A site built mostly of helices poses a particular problem of recognition. Its backbone is largely occupied with its own hydrogen bonds, so a binder has to fit ridges of side chains, covering the nonpolar ones while compensating the polar ones for the water they lose. Such a surface, on the bacterial transcriptional regulator MntR, was the target for a series of nanobody variants.

Target sequence: MQKSGEDYLEAVLALSEEHEKVRATDVALRLGVSKPSVNRAMKVLSQDGYIRQETYGDIHLTEKGKLKASQIYFRHKTLTSFLQEVLGVDPVIAEQDACLIEHDISSETMEKLASFLRSYQHK

Starting nanobody: QVQLQESGGGLVQPGGSLRLSCAASGFTFSNSNMSWVRQAPGEGREWVSYIFGGGKVTYYADSVKGRFTIARDNVKNTLYLLMDSLKSDDTAVYYCARVWLQAYMISDLDYLDVWGQGTQVTVSS

Backbone model:
Amino acid sequence: MQKSGEDYLEAVLALSEEHEKVRATDVALRLGVSKPSVNRAMKVLSQDGYIRQETYGDIHLTEKGKLKASQIYFRHKTLTSFLQEVLGVDPVIAEQDACLIEHDISSETMEKLASFLRSYQHK
Amino acid sequence: QVQLQESGGGLVQPGGSLRLSCAASGFTFSNSNMSWVRQAPGEGREWVSYIFGGGKVTYYADSVKGRFTIARDNVKNTLYLLMDSLKSDDTAVYYCARVWLQAYMISDLDYLDVWGQGTQVTVSS
Repeated sequence: MQKSGEDYLEAVLALSEEHEKVRATDVALRLGVSKPSVNRAMKVLSQDGYIRQETYGDIHLTEKGKLKASQIYFRHKTLTSFLQEVLGVDPVIAEQDACLIEHDISSETMEKLASFLRSYQHK
Repeated sequence: QVQLQESGGGLVQPGGSLRLSCAASGFTFSNSNMSWVRQAPGEGREWVSYIFGGGKVTYYADSVKGRFTIARDNVKNTLYLLMDSLKSDDTAVYYCARVWLQAYMISDLDYLDVWGQGTQVTVSS
């Protein structure tokens, strides 16, 4: 049961906004995963240029990482808002369903859904 | 009623500094990413800077990087733009704006859903 690299990036962004420093232990606690799993994911994310990890374990988003994490977060918020505001889904259920859908939906569909939602909210 | 109100503009000499403020009301300020946008005379609007709700993750247009600093005070519901080393090219009306749903299109002005009225910054010798 491995968290996706996207889940890890989103967690690092959220923690960066909450804490002065982000450590592997912070990520482990937030995601409910083992520290070895976090360390493995951070190594992959670092190799892909999304993060930098310092000697004492401080984790920093690169500019590429910030943009990617922001994309993931936007997909989540857009889906949640669509389910709640357009379809009338209960807020707790909408949040859960958005988490399930957001990793499997294409960029084209997300862009059209976001465009629709923006127009819907201005009506 | 969602509102944004800029202040702090004025006349300044080249090389000078200025701090713009933007008072926010009618929404949970800390939940929203925010941007600064400027419009020079006779030109279109130009994205300047973007800040996340927590205040620690920021982006800047290349034209202002290293000279401008975006900041926020979530207790006072206020957004700031600290402008140093001002140039005549920085002359513009400066707007603060709220990012719709924290849209990742950092510099795309179509994703800004609430705008202030703007504050004039004039850099002249």

All structures and rankings were computed, and the outcomes express predicted interface quality without support from experiment. Residues are numbered sequentially along each chain, not by an antibody convention.

In the starting model, the binder's CDR2 lay against target Leu13, Glu17, His19 and Lys66, while CDR3 reached the helices bearing target Phe74 and Arg118. Each step was made on the parent, the best design up to that point, and compared with it.

The first step was p.Phe52His/p.Trp100Asp/p.Leu112Val. Binder Phe52 had rested on target Leu13 and Glu17. Binder Trp100 had covered target Phe74, Ala114, Leu117 and Arg118 and hydrogen-bonded to Gln121, while binder Leu112 only grazed target Arg118. The variant ranked far lower and could not be placed reliably on MntR. Exchanging a broad indole for a small carboxylate probably sacrificed nonpolar contact, although the effects of the substitutions were not separated.

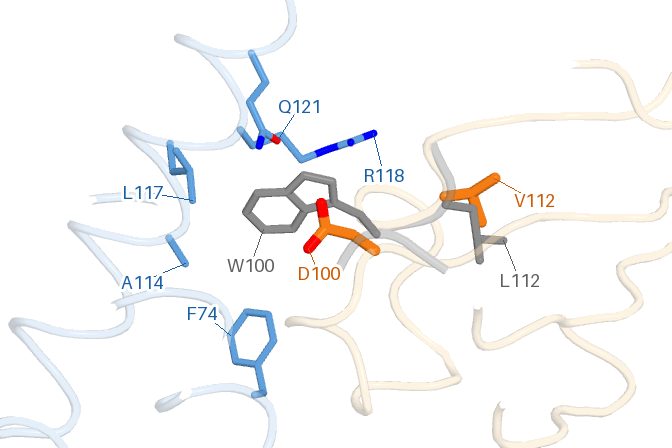
The p.Trp100Asp/p.Leu112Val substitutions overlaid on the parent's pose near target Phe74, Leu117 and Arg118, with old side chains gray, new ones orange and target residues blue. In every panel, a dashed line is a polar contact in that particular model; only those that persist from model to model count as bonds in the text.

Step 2, p.Gly54Asn, altered a CDR2 glycine whose backbone hydrogen-bonded to target Glu17. Predicted binding was greatly reduced, and no dependable complex emerged. The loop may have needed a backbone conformation accessible to glycine, or lacked room for a side chain.

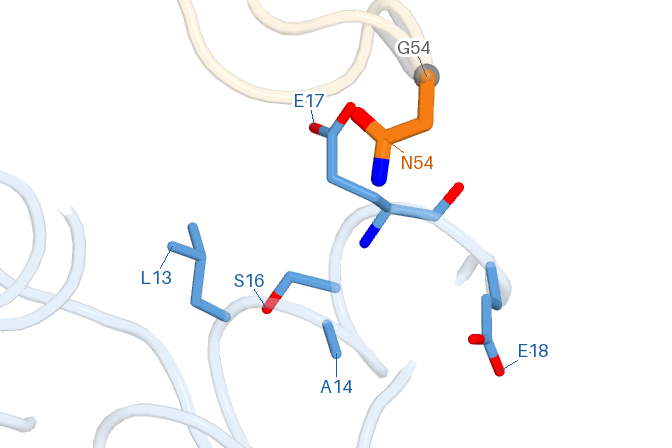
The p.Gly54Asn substitution overlaid on the parent's pose, beside target Leu13, Glu17 and Glu18.

In step 3, p.Gln102Trp replaced a CDR3 glutamine that lay against target Tyr73 and hydrogen-bonded to it. This design came out ahead in the prediction and became the parent. The tryptophan only brushed target Lys77 and Ser81, but binder Phe52 reached target Tyr73, the backbone of binder Thr58 bonded to target Lys66, and binder Trp100 traded target Phe74 for His122. The benefit therefore seemed to come from a resettling of the wider interface.

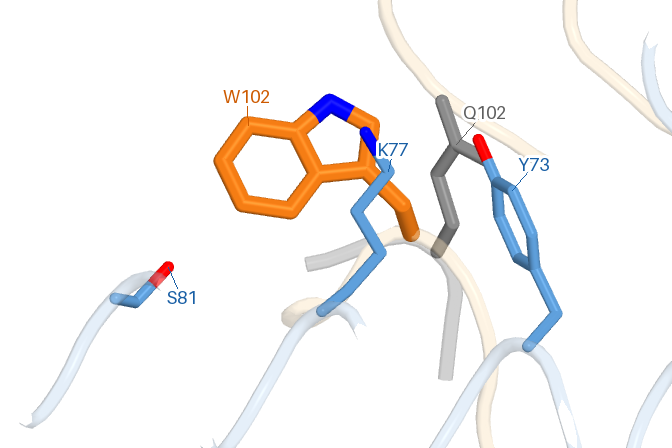
The p.Gln102Trp substitution with target Tyr73, Lys77 and Ser81.

Step 4 combined p.Val57Trp/p.Tyr59Trp/p.Ala103Glu. Binder Val57 had nestled among target Leu13, Glu17 and Lys66, binder Tyr59 had met target Lys66 and Leu67, and binder Ala103 had touched target Phe74. The combination fell far behind in the prediction. With no trustworthy pose, the cause remained uncertain, but crowding by the indoles and a charge placed against an aromatic ring were both plausible.

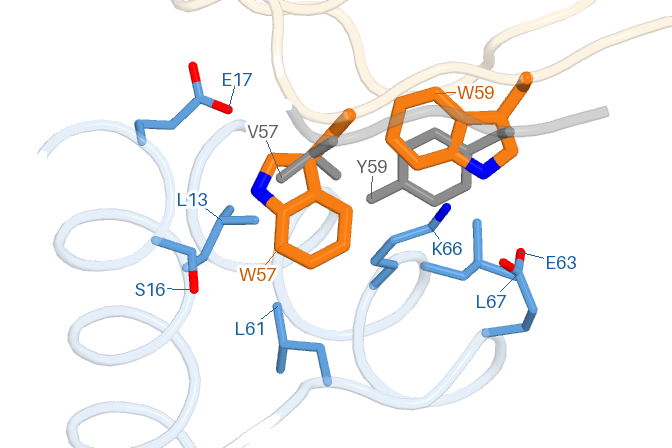
The p.Val57Trp/p.Tyr59Trp substitutions among target Leu13, Glu17, Lys66 and Leu67.

Step 5 introduced p.Lys56Arg/p.Met105Asn. Binder Lys56 had bonded through its backbone to target Glu17, and binder Met105 had made marginal contact with target Phe74. Predicted binding improved, and both substitutions were carried forward. The arginine kept the backbone bond and spread across target Ser16, Glu17, His19 and Glu20, while the asparagine skimmed target Glu111. Binder Tyr59 and Tyr104 also gained contact with target Ser70 and Glu111, respectively. Broader packing may have helped, but neither substitution could be credited alone.

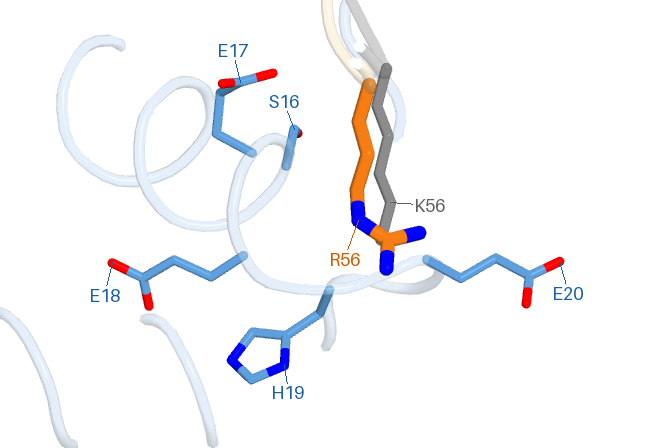
The p.Lys56Arg substitution beside target Ser16, Glu17, His19 and Glu20.

In step 6, p.Phe52Tyr added a hydroxyl to the binder ring lying on target Leu13, Glu17 and Tyr73. Predicted binding was essentially unchanged, so the parent stayed. The tyrosine retained Leu13 and Glu17 and hydrogen-bonded to target Ser70, but left Tyr73. Gains and losses, here and elsewhere, apparently balanced.

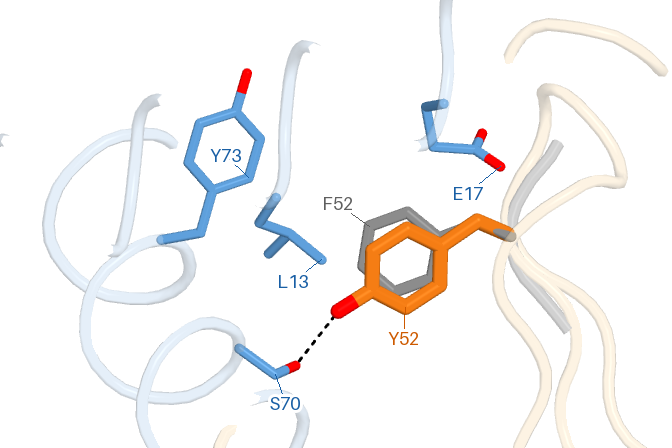
The p.Phe52Tyr substitution with target Leu13, Glu17, Ser70 and Tyr73.

Step 7, p.Leu101Tyr, enlarged a CDR3 residue that scarcely reached target Gln121. The variant ranked about level with the parent and was not kept. The tyrosine hydrogen-bonded to target Ser81 and Gln121 and touched Leu117, while binder Trp102 lost target Lys77. New hydrogen bonds often merely replace bonds to water, which may be why these brought no advantage.

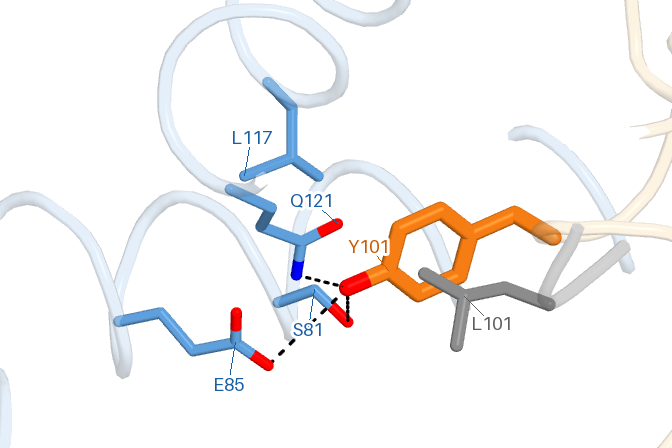
The p.Leu101Tyr substitution near target Ser81, Leu117 and Gln121.

With p.Phe52Gly, step 8 removed the binder side chain that covered target Leu13, Glu17 and Tyr73. A large reduction in predicted binding followed, and the model gave no convincing placement. Because the substitution stood alone, it suggested that packing from position 52 helped to seat CDR2, although added flexibility could also have contributed.

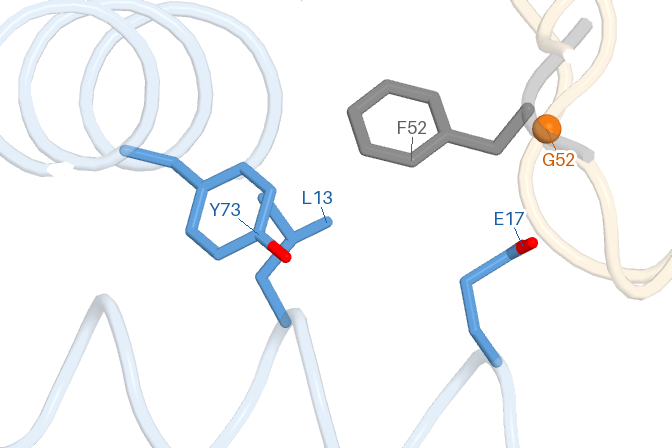
The p.Phe52Gly substitution with target Leu13, Glu17 and Tyr73.

Step 9, p.Gly55Asn, changed a binder glycine that by then lay just within reach of target Glu17. It ranked lower than the parent. The asparagine made similarly faint contact, while binder Phe52 lost target Tyr73 and binder Tyr59 lost target Ser70. Binder Trp102 gained hydrogen bonding to Ser70 but left target Ser81. The cost was probably indirect, transmitted through the shape of the loop.

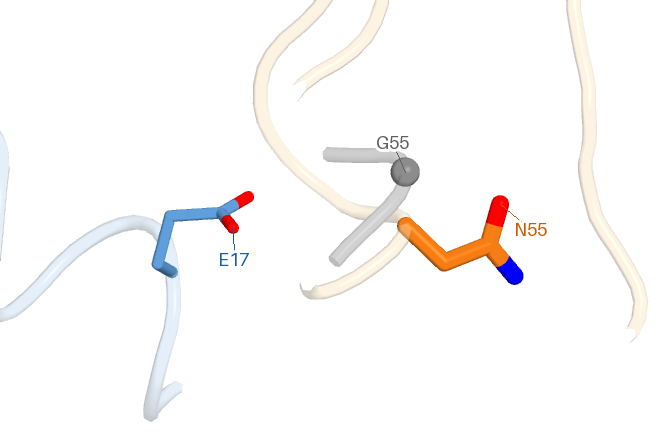
The p.Gly55Asn substitution next to target Glu17.

Step 10 was p.Phe52Arg/p.Gly54Arg/p.Ile106Tyr. Binder Phe52 had supplied packing against target Leu13, Glu17 and Tyr73, binder Gly54 a backbone bond to Glu17, and binder Ile106 contact with target Ser70. The variant came out far behind in the prediction, without a credible pose. Any attraction between the arginines and Glu17 was presumably outweighed by disturbing positions 52 and 54, each already sensitive on its own.

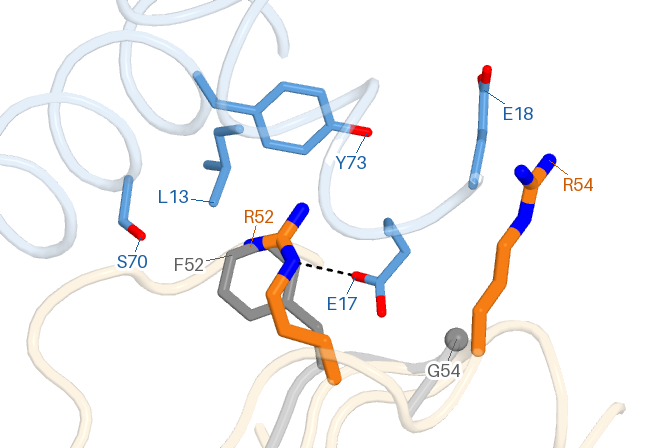
The p.Phe52Arg/p.Gly54Arg substitutions near target Leu13, Glu17, Glu18 and Tyr73.

Step 11 brought p.Phe52Leu/p.Trp102Gln/p.Ile106Pro. Binder Phe52 and Ile106 had the contacts just described, and binder Trp102 had settled against target Phe74, Lys77, Thr78 and Ser81, hydrogen-bonding to Thr78. The design ranked higher and became the parent. The leucine held target Leu13 and Glu17, the proline stayed on Ser70, and the glutamine lay along Tyr73, Phe74 and Lys77. Target Ser70 now hydrogen-bonded to binder Gln102 and to the backbone at Ala103 and Tyr104. Proline may have stiffened CDR3 in a shape that suited glutamine, which had earlier ranked below tryptophan, but the gain belonged to the set as a whole.

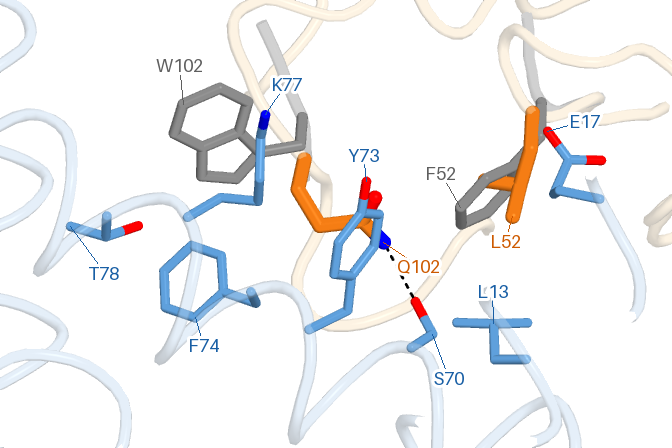
The p.Phe52Leu/p.Trp102Gln substitutions with target Leu13, Glu17, Ser70, Tyr73, Phe74 and Lys77.

In step 12, p.Arg56Lys replaced the binder arginine lying across target Ser16, Glu17 and His19. The prediction scarcely distinguished variant from parent, and arginine was retained. Lysine preserved those contacts and the backbone bond to Glu17, adding a salt bridge to target Glu20, while binder Trp100 lost its packing against target Gln121. Either long, basic side chain appeared adequate.

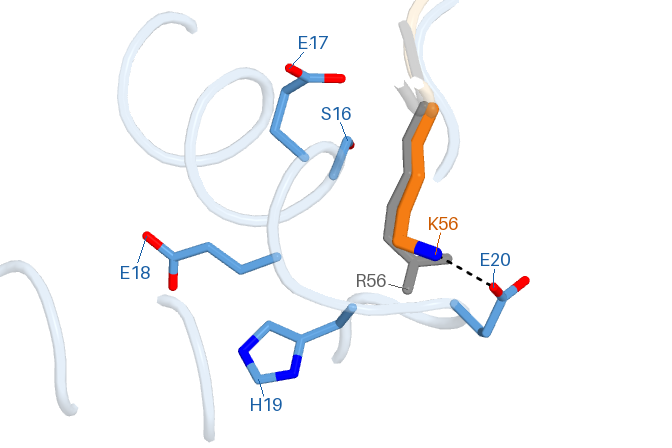
The p.Arg56Lys substitution beside target Ser16, Glu17, His19 and Glu20.

Step 13 applied p.Leu52Phe/p.Gly53Asp/p.Thr58Ile. Binder Leu52 had touched target Leu13 and Glu17, and the backbones of binder Gly53 and Thr58 had bonded to target Glu17 and Lys66, respectively. Predicted binding dropped sharply. Phenylalanine kept the leucine's partners, but the aspartate put negative charge beside Glu17 and the isoleucine found no stable contact. A salt bridge from binder Lys65 to target Glu63 also disappeared. Repulsion was a likely contributor, whereas phenylalanine had been tolerated in earlier parents.

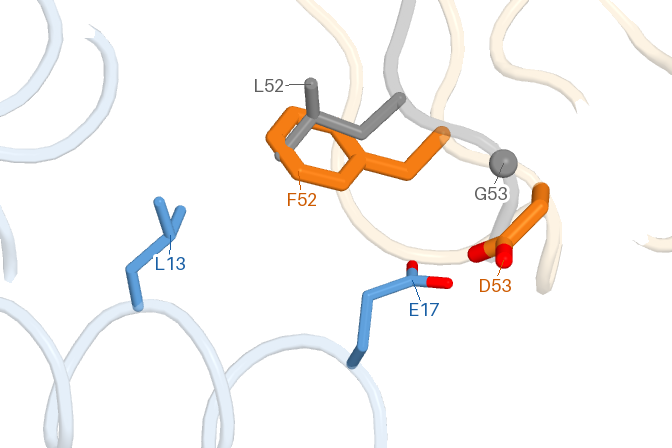
The p.Leu52Phe/p.Gly53Asp substitutions with target Leu13 and Glu17.

Step 14 paired p.Val57Thr/p.Gln102Gly. Binder Val57 had fitted among target Leu13, Ser16, Glu17 and Lys66, while binder Gln102 had bonded to target Ser70 and lain along Tyr73, Phe74 and Lys77. The pair ranked lower. Threonine added a hydrogen bond to Glu17 but lost Ser16, and glycine only grazed Tyr73 and Phe74. The backbone bonds from binder Gly53 and Tyr104 also vanished, so the new polar contact apparently could not offset losses in both loops.

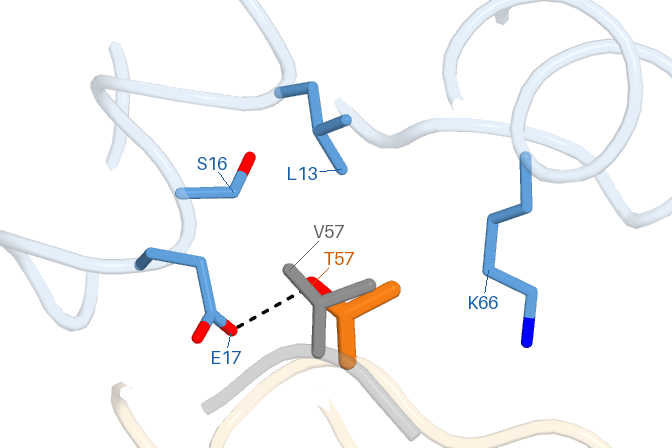
The p.Val57Thr substitution among target Leu13, Ser16, Glu17 and Lys66.

Step 15 made p.Leu101Phe/p.Tyr104Asn/p.Asp110Ile in CDR3. Binder Leu101 had touched target Lys77, and binder Tyr104 had covered target Gln71 and Phe74. The backbones of binder Tyr104 and Asp110 had bonded to target Ser70 and Arg118, respectively. This variant came out behind in the prediction. The phenylalanine added target Ser81, and the isoleucine kept the Arg118 bond. The asparagine held Phe74 and bonded to target Glu111 but relinquished Ser70 and Gln71, while binder Asn105 lost target Leu67 and Gln71. A looser fit along that helix was a reasonable explanation.

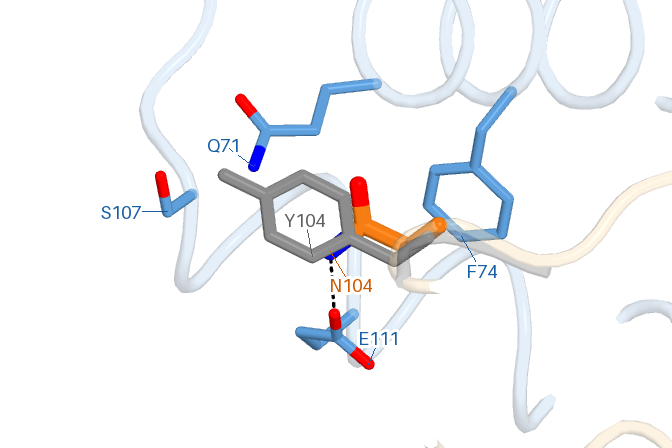
The p.Tyr104Asn substitution near target Gln71, Phe74 and Glu111.

In step 16, p.Leu52His/p.Gln102Val replaced the binder leucine on target Leu13 and Glu17 and the glutamine spanning target Ser70, Tyr73, Phe74 and Lys77. The result ranked far below the parent. Both new side chains kept their predecessors' packing partners, but target Ser70 lost its bonds to binder residues 102, 103 and 104, and target Glu17 its bond to binder Gly53. Touching the same residues seemed insufficient without the accompanying hydrogen bonds.

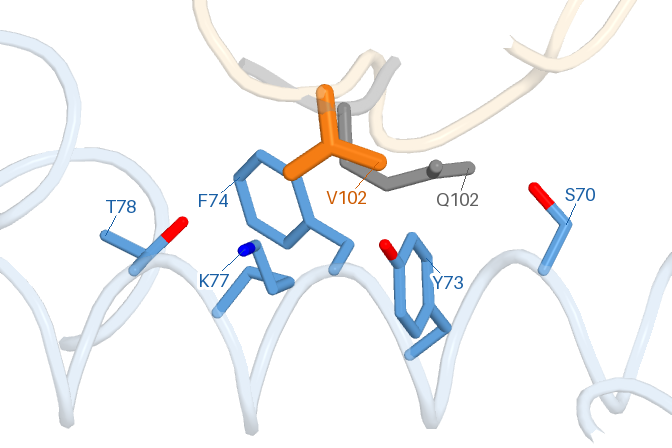
The p.Gln102Val substitution with target Ser70, Tyr73, Phe74 and Lys77.

Step 17 was p.Val57Thr/p.Gln102Gly/p.Asn105Asp. Binder Val57 and Gln102 had the contacts given in step 14, and binder Asn105 had leaned on target Leu67 and hydrogen-bonded to Gln71. Predicted binding was much reduced. Threonine again bonded to target Glu17, glycine hardly reached target Phe74, and the aspartate had no consistent partner. The deficit exceeded that of step 14, suggesting that the neutral amide at binder position 105 suited this surface better than a carboxylate, whose side chain cannot donate a hydrogen bond.

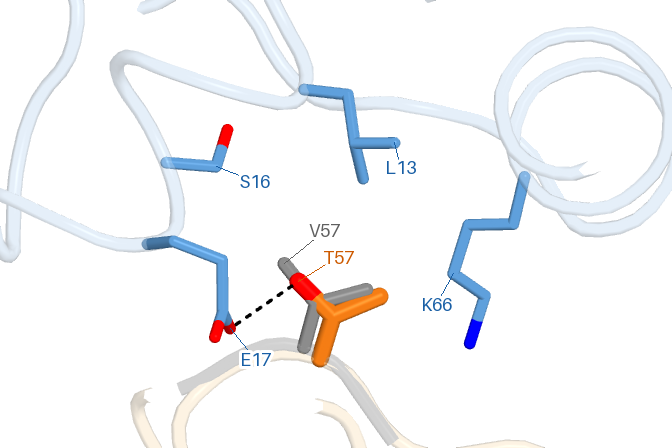
The p.Val57Thr substitution shown with target Leu13, Ser16, Glu17 and Lys66.

The best design was that of step 11, which ranked far above the start and had a confidently predicted interface. It carried p.Phe52Leu/p.Lys56Arg/p.Met105Asn/p.Ile106Pro, position 102 having returned to glutamine.

Final nanobody: QVQLQESGGGLVQPGGSLRLSCAASGFTFSNSNMSWVRQAPGEGREWVSYILGGGRVTYYADSVKGRFTIARDNVKNTLYLLMDSLKSDDTAVYYCARVWLQAYNPSDLDYLDVWGQGTQVTVSS

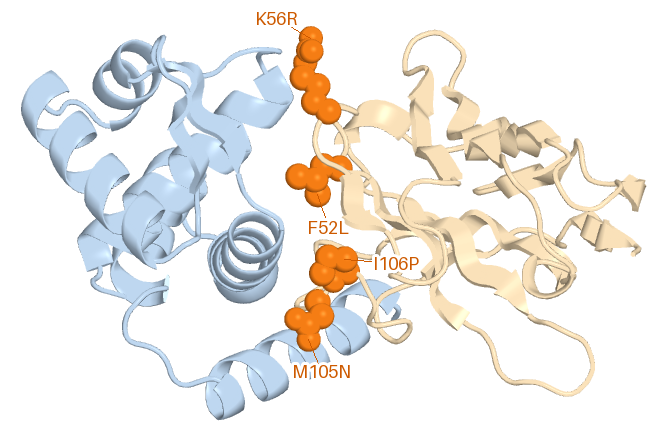
The whole final complex, with the target pale blue, the binder pale orange and side chains that differ from the start as orange spheres.

The predictions favored a CDR2 that offered backbone hydrogen bonds to target Glu17, with glycines at binder positions 53 to 55. Around them, they favored leucine or a phenyl ring at 52 to cover target Leu13, arginine or lysine at 56, and a compact valine at 57, with binder Thr58 and Tyr59 holding target Lys66. In CDR3, the preferred arrangement set Trp100 against target Leu117, Arg118 and Gln121 and gathered hydrogen bonds around target Ser70. It had neutral amides at binder positions 102 and 105, an aromatic ring at 104 and proline at 106, although these choices, like those at 57 to 59 and 100, rested largely on combined substitutions. The predictions disfavored removing the side chain at 52 or placing asparagine at 54 or 55. They also disfavored combinations that put histidine or arginine at 52, bulky indoles at 57 and 59, glycine or valine at 102, or an acid at 53, 100, 103 or 105.